Nanobody design against an Acrocarpospora pleiomorpha MerR-type protein

The target is an HTH merR-type domain-containing protein from Acrocarpospora pleiomorpha, or possibly one domain of it. The site is a largely helical surface with an adjoining loop and strand.

Target sequence: MSGAAEVVGWTIEEAAALLDPPMTAEEIRALVLVFALHPTGHRRGGRGRPAPTYDQAELLRAHAAAVTIRAGHPLVPAPRIDPIS

Starting nanobody (VHH): QVQLQESGGGLVQAGGSLRLSCAASGQIDRISFMGWFRQAPGKEREFVALIFRSTSITYYADSVQGRFTISRDNAETTVYLQMNSLKPEDTAVYYCAAYPEGGDADDEDSFYWGQGTQVTVSS

Structure prediction before any mutation:
Amino acid sequence: MSGAAEVVGWTIEEAAALLDPPMTAEEIRALVLVFALHPTGHRRGGRGRPAPTYDQAELLRAHAAAVTIRAGHPLVPAPRIDPIS
Amino acid sequence: QVQLQESGGGLVQAGGSLRLSCAASGQIDRISFMGWFRQAPGKEREFVALIFRSTSITYYADSVQGRFTISRDNAETTVYLQMNSLKPEDTAVYYCAAYPEGGDADDEDSFYWGQGTQVTVSS
């Protein structure tokens, strides 16, 4: 190890709270899958068991890509109400 | 509790097409997104495609972009993966997955998984 500074890691819940424009934790979980992000460590998320953390730079890149994808999806409807089945 | 059952796998020649189906049952009104993953022999499971229930936004792995299409029926209980222009490298067990609303996003085991369906693409 060349003595590099510690890498900043976020949990999915932290990323959901910190990213702008905002995304839900569920959306961030999907991005971790889509972009094949791997945990860099673990952190206690305030309550409960340690949660995996992900590299901040990778999360920022995934978020930026997702914002572009969402902007190119012009027919995204308002929240759906179940039709009569 | 959500149960997932895949179908539609099989053997197909390169260049061919297959359509996979994944039927969800149980507490399906609480699914946030559904998707497909695959695992080839000796490789880790990898993401293929997913679709969000509320927004219908879809995401695809780069390796399948433009060839595969994820969709769902009107009842949102069945998700499909249309696989076109199949290549031998698409050979894998394909798994359906569902992520529940209100799940703990920091919990590594929050997904429901199907048992998988084999897709084999011969040259």

Every structure and binding outcome described here is computed rather than measured. Numbering is sequential along each chain and follows no antibody scheme.

The target's Ala30, Leu31, Leu33 and Val34 form a hydrophobic patch, flanked by its charged Glu26, Glu27 and Arg29. The nanobody covers the patch with CDR1, CDR2 and framework side chains, while CDR3 reaches toward target Ile12, Glu13 and Pro52. All replacements are in the binder, and each design is made from the current lead, initially the starting nanobody.

The first design combines Phe52Leu and Asp106Asn. In CDR2, Phe52 rests on target Glu27 and Ala30; in CDR3, Asp106 hydrogen-bonds to the target backbone at Ile12 and Glu13, close to the latter's negative charge. The pair leaves the binder no more or less sticky in the prediction, and is not kept. The pose shifts: Leu52 meets target Glu26 and Glu27, and Asn106 hydrogen-bonds to target Tyr54 and the Leu37 backbone. Losses elsewhere, including binder Ser32's bond to target Glu26, may offset these gains.

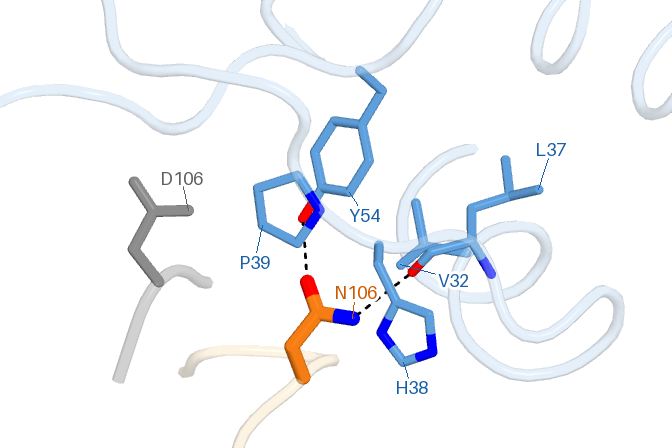
Asp106Asn near target Val32, Leu37, His38, Pro39 and Tyr54, with the old binder laid onto the new pose (old side chain gray, new orange, target residues blue). Throughout, dashed lines are the polar contacts of just the one model drawn; the text goes by what most predictions agree on, which may be fewer bonds.

Phe52Arg and Phe111Ile remove the CDR2 ring on target Glu27 and Ala30 and a CDR3 ring on target Arg29 and Leu33. The change is predicted to hurt binding badly. The binder cannot be placed reliably, perhaps because too much aromatic packing is gone.

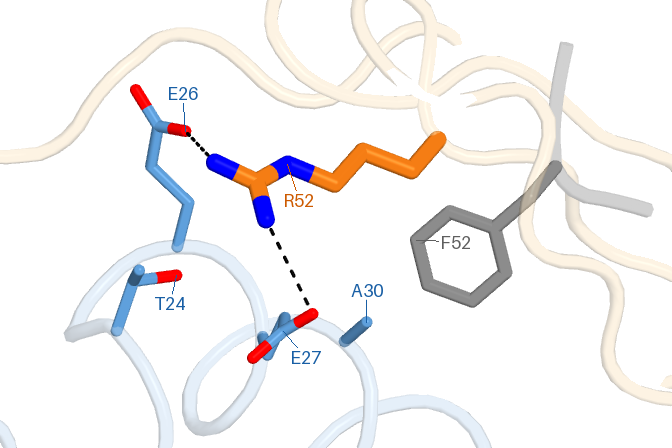
Phe52Arg beside target Thr24, Glu26, Glu27 and Ala30.

Asp106Ala removes the side chain that bonds to the target's Ile12 and Glu13 backbone, and Phe111Tyr adds a hydroxyl to the ring on target Arg29 and Leu33. Judged against the current lead, the modelled hold is looser. The pose is uncertain, so contacts cannot show which replacement is responsible.

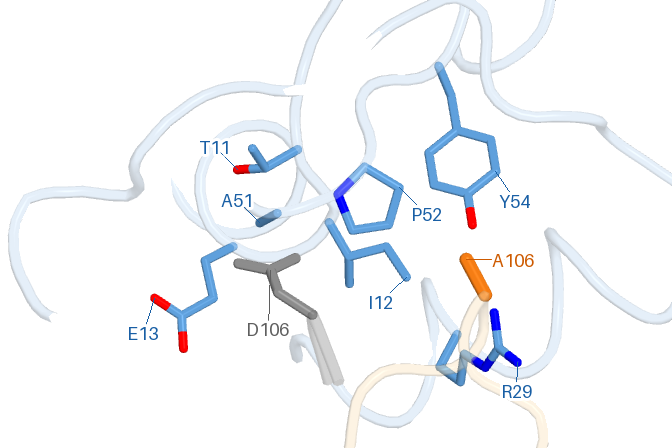
Asp106Ala laid onto the earlier pose, near target Ile12, Glu13 and Ala51.

Ser32Ile and Gly103Asn both lie by target Glu26, which accepts a hydrogen bond from Ser32 in CDR1 and is just grazed by Gly103 in CDR3. Evaluated computationally, the pair hurts binding greatly. No dependable pose emerges; larger side chains may crowd this edge of the site.

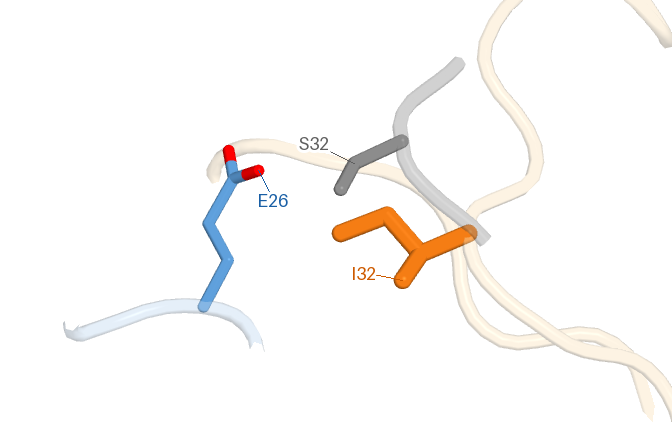
Ser32Ile beside target Glu26.

Ser32His and Asp106Ile replace the hydrogen-bonding partners of target Glu26 and of the target's Ile12 and Glu13 backbone. They are predicted to render the binder far less sticky. Its placement is unresolved, and trading small polar groups for bulky ones is a plausible cause.

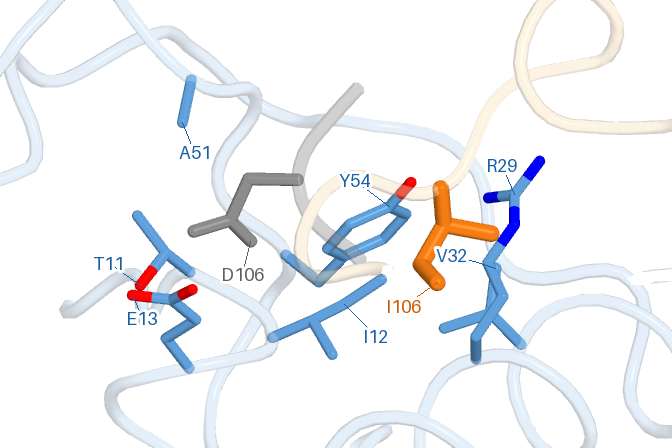
Asp106Ile laid onto the earlier pose, near target Ile12, Glu13, Ala51 and Tyr54.

Phe33Ala trims a CDR1 ring lying on target Ala30 and Leu33, while Ala105Ile enlarges a CDR3 methyl group tucked against target Ile12 and Ala25. The change seems to hurt predicted binding severely. No convincing complex forms, which could reflect a cavity over the patch, crowding under CDR3, or both.

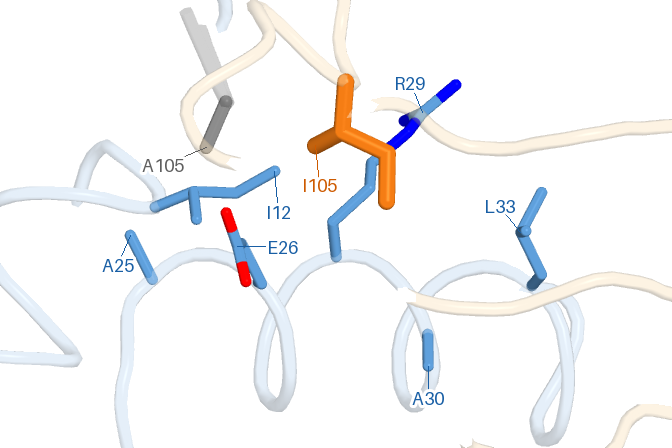
Ala105Ile laid onto the earlier pose, near target Ile12, Ala25 and Arg29.

The next design carries Phe52Thr, Arg53Glu and Thr55Val in CDR2, with Asp104Glu in CDR3. Phe52 covers target Glu27 and Ala30, Arg53 has no consistent partner, Thr55 brushes target Val76, and Asp104 sits near the like charge of target Glu13. Against the current lead, the expected hold is far looser. There is no trustworthy pose, but lost packing and added negative charge near an acidic helix are possible reasons.

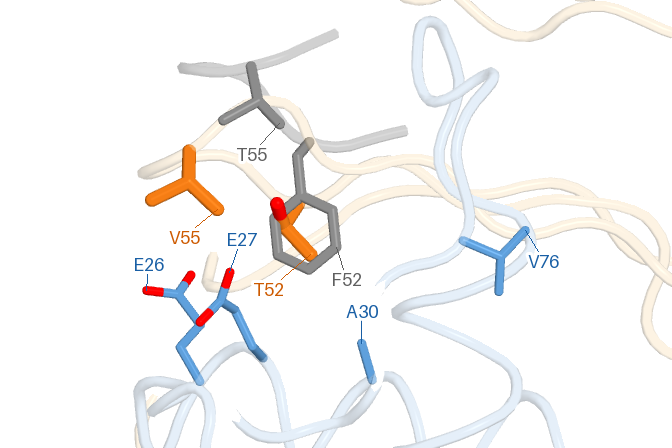
Phe52Thr and Thr55Val with target Glu26, Glu27, Ala30 and Val76.

Asp104Glu lengthens the acid near target Glu13, and Phe111Trp enlarges the ring on target Arg29 and Leu33. Together they hurt computed binding. In a shifted pose, Glu104 forms a salt bridge with target Arg49, but Trp111 keeps only the Leu33 contact, and binder Ala105 and Asp106 release target Ile12. The new salt bridge apparently does not repay the disturbance to CDR3.

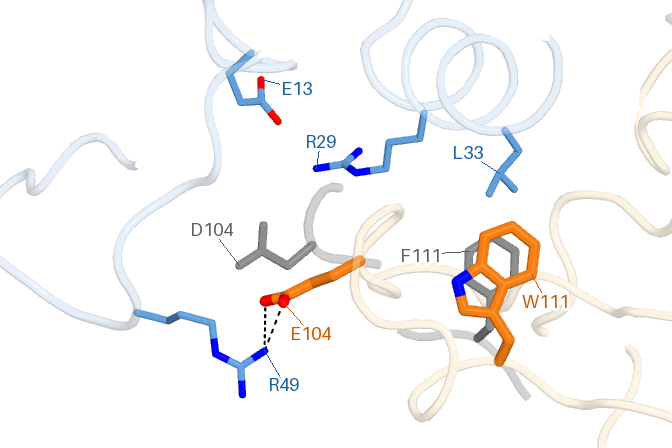
Phe111Trp and Asp104Glu with target Glu13, Arg29, Leu33 and Arg49.

Ser32Asn and Phe111Leu alter the serine bonded to target Glu26 and the ring against target Arg29 and Leu33. In the model, they render the binder much less sticky. No clear pose results. As with isoleucine and histidine, asparagine may be too large for binder position 32, although none is tested alone.

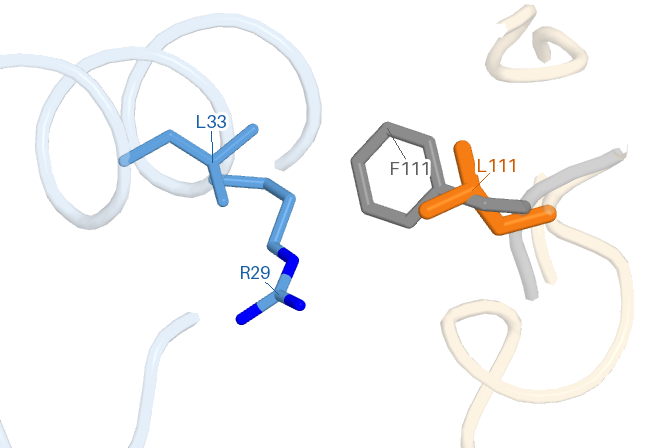
Phe111Leu laid onto the earlier pose, beside target Arg29 and Leu33.

Ser32Ala, Ser54Asp, Tyr59Phe and Asp104Asn come together. Ser32 bonds to target Glu26, Ser54 makes no lasting contact, Tyr59 in CDR2 spans target Leu31, Val34, Ala66 and Ile69, and Asp104 neighbors target Glu13. The change is predicted to hurt. The pose moves, with Ala32 against target Glu26, Asp54 free and Asn104 scarcely reaching target Glu13. Phe59 retains only target Val34 and Ile69, so reduced packing and the lost serine bond may both contribute.

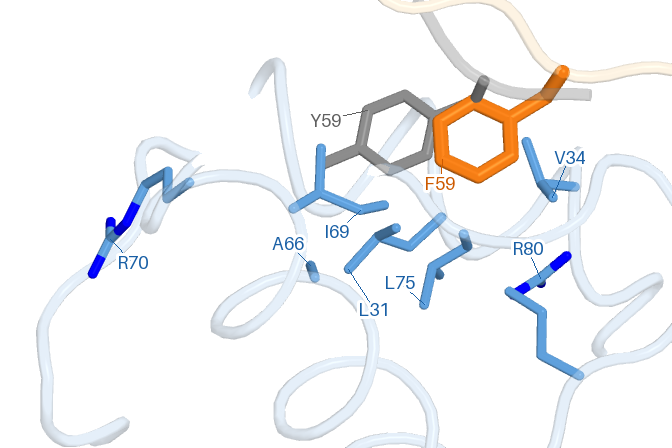
Tyr59Phe among target Leu31, Val34, Ala66 and Ile69.

Tyr59Met and Asp106Arg replace the ring spanning target Leu31, Val34, Ala66 and Ile69 and the acid bonded to the target backbone. Compared with the current lead, the predicted hold is much looser. The binder finds no settled position, suggesting that any attraction between arginine and target Glu13 cannot make up for the original contacts.

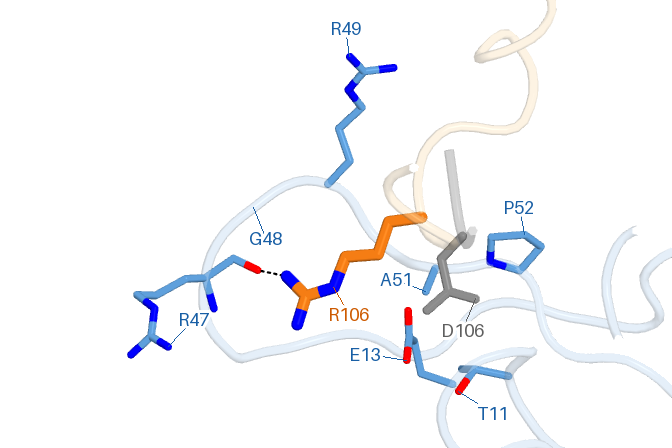
Asp106Arg near target Glu13, Arg47, Arg49 and Ala51.

Phe52Leu and Asp106Asn return, joined by Ser56Gly and Glu108Leu. Phe52 and Asp106 have their starting contacts, Ser56 in CDR2 skims target His73, and Glu108 in CDR3 leans on target Pro52. The combination helps computed binding and becomes the current lead. The pose shifts, Leu52 lies on target Glu27, and Asn106 again bonds to target Tyr54 and the Leu37 backbone. Since the returning pair was neutral alone, the gain seems to need Gly56, Leu108 or both. Neither touches the target consistently, so their contacts do not explain it.

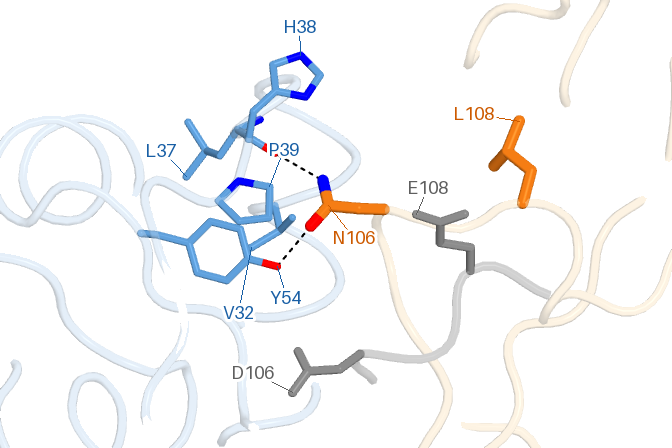
Asp106Asn and Glu108Leu with target Leu37, Pro39 and Tyr54, the old binder laid onto the new pose.

Tyr99Asp, Glu101Pro, Gly103Ile and Asn106Asp all fall in this lead's CDR3. Tyr99 lies against target Arg29, Glu101 and Gly103 lightly touch target Glu26 and Arg29 respectively, and Asn106 engages target Leu37, Pro39 and Tyr54. The set is predicted to render the binder far less sticky. Asp99 gains a salt bridge to target Arg29, Pro101 and Ile103 offer little contact, and Asp106 loses the hydrogen bonds. Aspartate lacks the amide's hydrogen-bond donor, which may account for part of the decline.

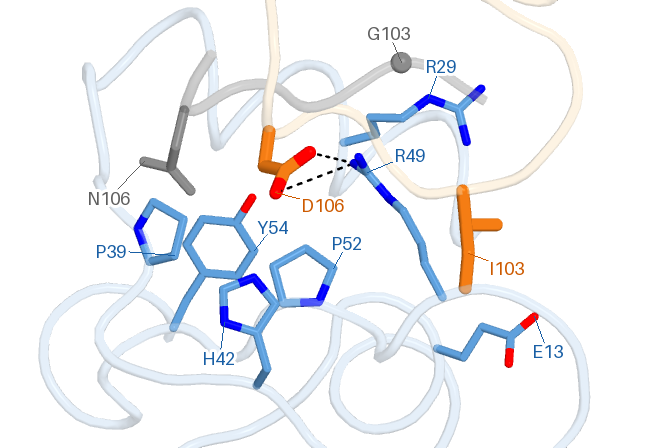
Asn106Asp and Gly103Ile with target Arg29, Pro39, Pro52 and Tyr54.

Ser32Gly and Tyr99Val shrink the residues resting on target Glu26 and Arg29, respectively. The change seems to help predicted binding, and both join the current lead. Neither new residue makes much contact, but binder Glu101 now meets target Glu26, while binder Phe33 and the Gly103 backbone engage target Arg29. Smaller side chains may let their neighbors settle onto the helix, even though some packing is lost, including binder Phe111's on target Leu33.

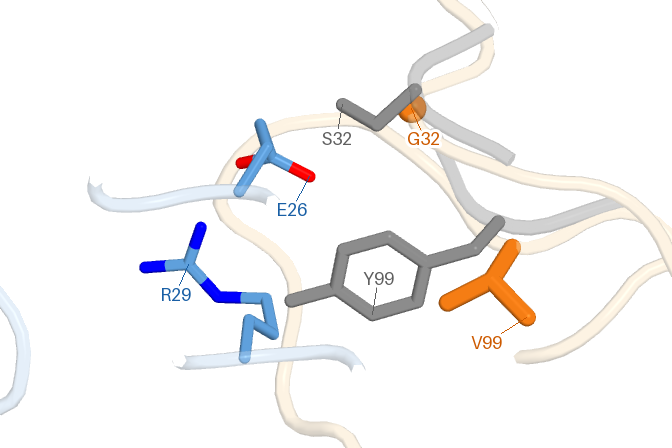
Ser32Gly and Tyr99Val beside target Glu26 and Arg29.

Phe33Leu, Leu52Lys, Pro100His and Asn106Thr follow. Phe33 covers target Arg29, Ala30 and Leu33, Leu52 meets target Glu26 and Glu27, Pro100 grazes target Glu26, and Asn106 bonds to target Leu37 and Tyr54. Judged against the current lead, the computed hold is far looser. No reliable pose remains, possibly because the central packing and the CDR3 hydrogen bonds are disturbed at once.

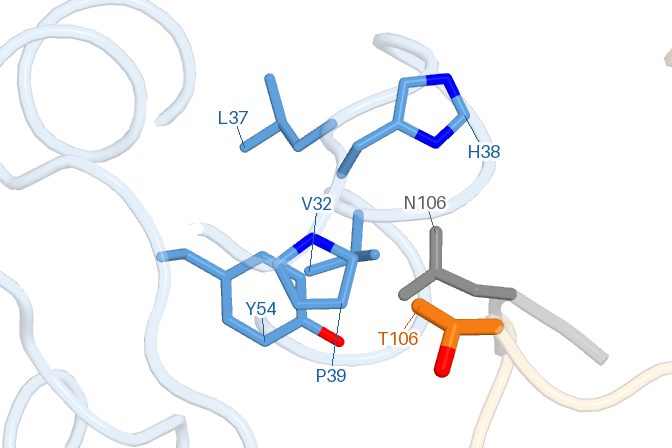
Asn106Thr laid onto the earlier pose, near target Leu37, Pro39 and Tyr54.

Gly103Val and Ala105Gly alter CDR3 where the Gly103 backbone bonds to target Arg29 and Ala105 contacts target Arg29 and Val32. On evaluation, the pair helps predicted binding and is carried into the current lead. Val103 only brushes target Arg29, but Gly105 makes a backbone-to-backbone hydrogen bond with it. The binder's Gly102 backbone also bonds to that arginine, and its Asp104 reaches target Ile12. Removing the methyl may let the loop lie closer, though neither replacement is isolated.

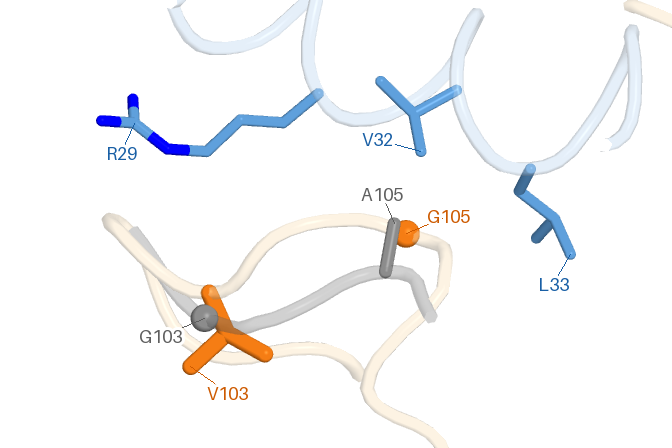
Ala105Gly and Gly103Val with target Arg29, Val32 and Leu33.

Ile28Thr in CDR1 and Thr55Ser in CDR2 change residues with no regular target partner. They leave the modelled binder about as sticky as before, and are not kept. The new residues also stay clear of the target, which probably explains the result.

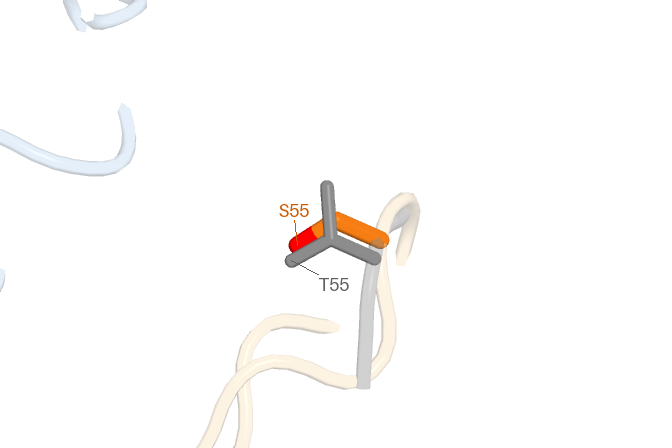
Thr55Ser, with no target residue close enough to draw.

Leu50Gly and Tyr59Arg both alter CDR2. Leu50 covers target Ala30, Leu33 and Val34, while Tyr59 now hydrogen-bonds to target Glu27 as well as spanning target Leu31, Val34, Ala66 and Ile69. The change is expected to hurt binding greatly. The complex is poorly defined, plausibly because one hydrophobic side chain is removed and a charge is brought onto nonpolar surface.

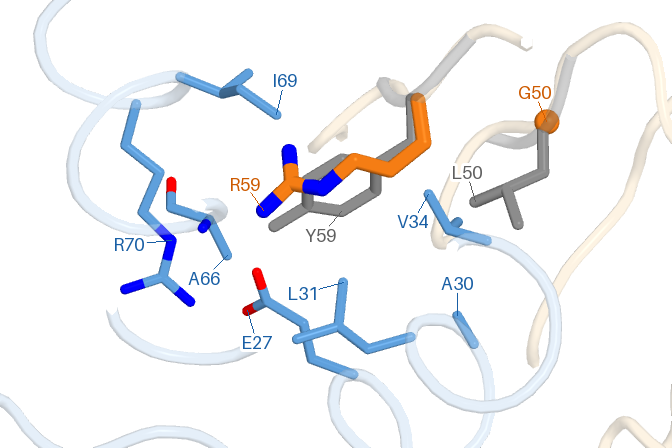
Tyr59Arg and Leu50Gly laid onto the earlier pose, with target Glu27, Ala30, Leu31, Val34, Ala66 and Ile69.

Ile57Val shortens a CDR2 residue in glancing contact with target Glu27 and Arg70, and Asn106Ser shortens one that touches target Val32 and bonds to target Leu37 and Tyr54. The pair neither helps nor hurts computed binding, so the current lead stands. Val57 remains peripheral and Ser106 keeps only the bond to target Tyr54, which may be enough in this loop.

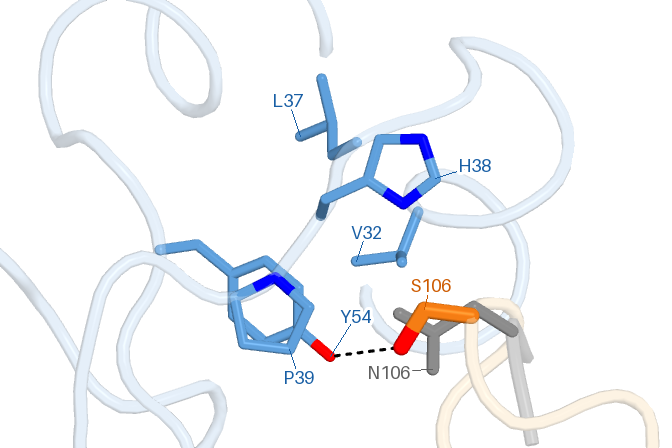
Asn106Ser near target Val32, Leu37, Pro39 and Tyr54.

The best design overall carries Ser32Gly, Phe52Leu, Ser56Gly, Tyr99Val, Gly103Val, Ala105Gly, Asp106Asn and Glu108Leu. It is predicted to bind far better than the starting nanobody, with a confidently modelled interface.

Final sequence: QVQLQESGGGLVQAGGSLRLSCAASGQIDRIGFMGWFRQAPGKEREFVALILRSTGITYYADSVQGRFTISRDNAETTVYLQMNSLKPEDTAVYYCAAVPEGVDGNDLDSFYWGQGTQVTVSS

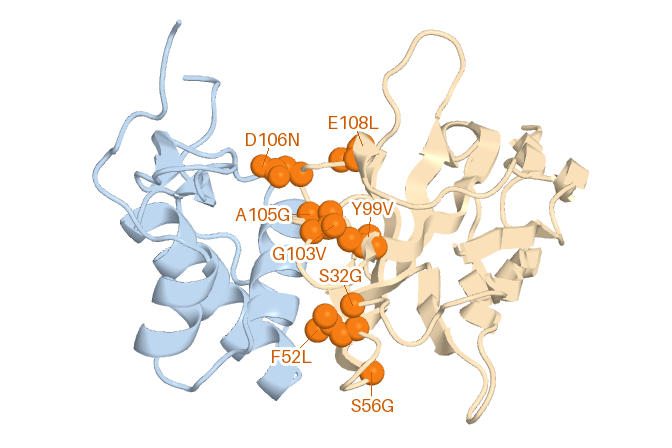
The whole final complex, with the target pale blue, the binder pale orange and side chains that differ from the start as orange spheres.

Against this target, the predictions favor hydrophobic cover for the helix bearing Ala30, Leu33 and Val34, supplied by binder Phe33, Phe37, Phe47 and Leu50. Tyrosine suits binder position 59, where it spans target Leu31, Val34, Ala66 and Ile69 and hydrogen-bonds to target Glu27. Leucine is sufficient at binder position 52.

At the charged edge, they favor small residues and a close CDR3 backbone. Glycine at binder position 32 does well together with valine at 99. Binder Glu101 lies on target Glu26, the Gly102 and Gly105 backbones bond to target Arg29, and binder Asp104 forms a salt bridge with that arginine. Binder position 106 suits a small neutral group that bonds to target Tyr54, either asparagine or serine.

The predictions disfavor designs that strip packing from binder positions 33, 50 or 59, enlarge position 32, or put charged or polar residues at 52. Every design replacing binder Phe111 also fares worse, although that ring is not among the final contacts. These cautions all come from combined replacements, so they describe patterns rather than single-residue effects. A new salt bridge is not expected to rescue a design that gives up established packing and hydrogen bonds.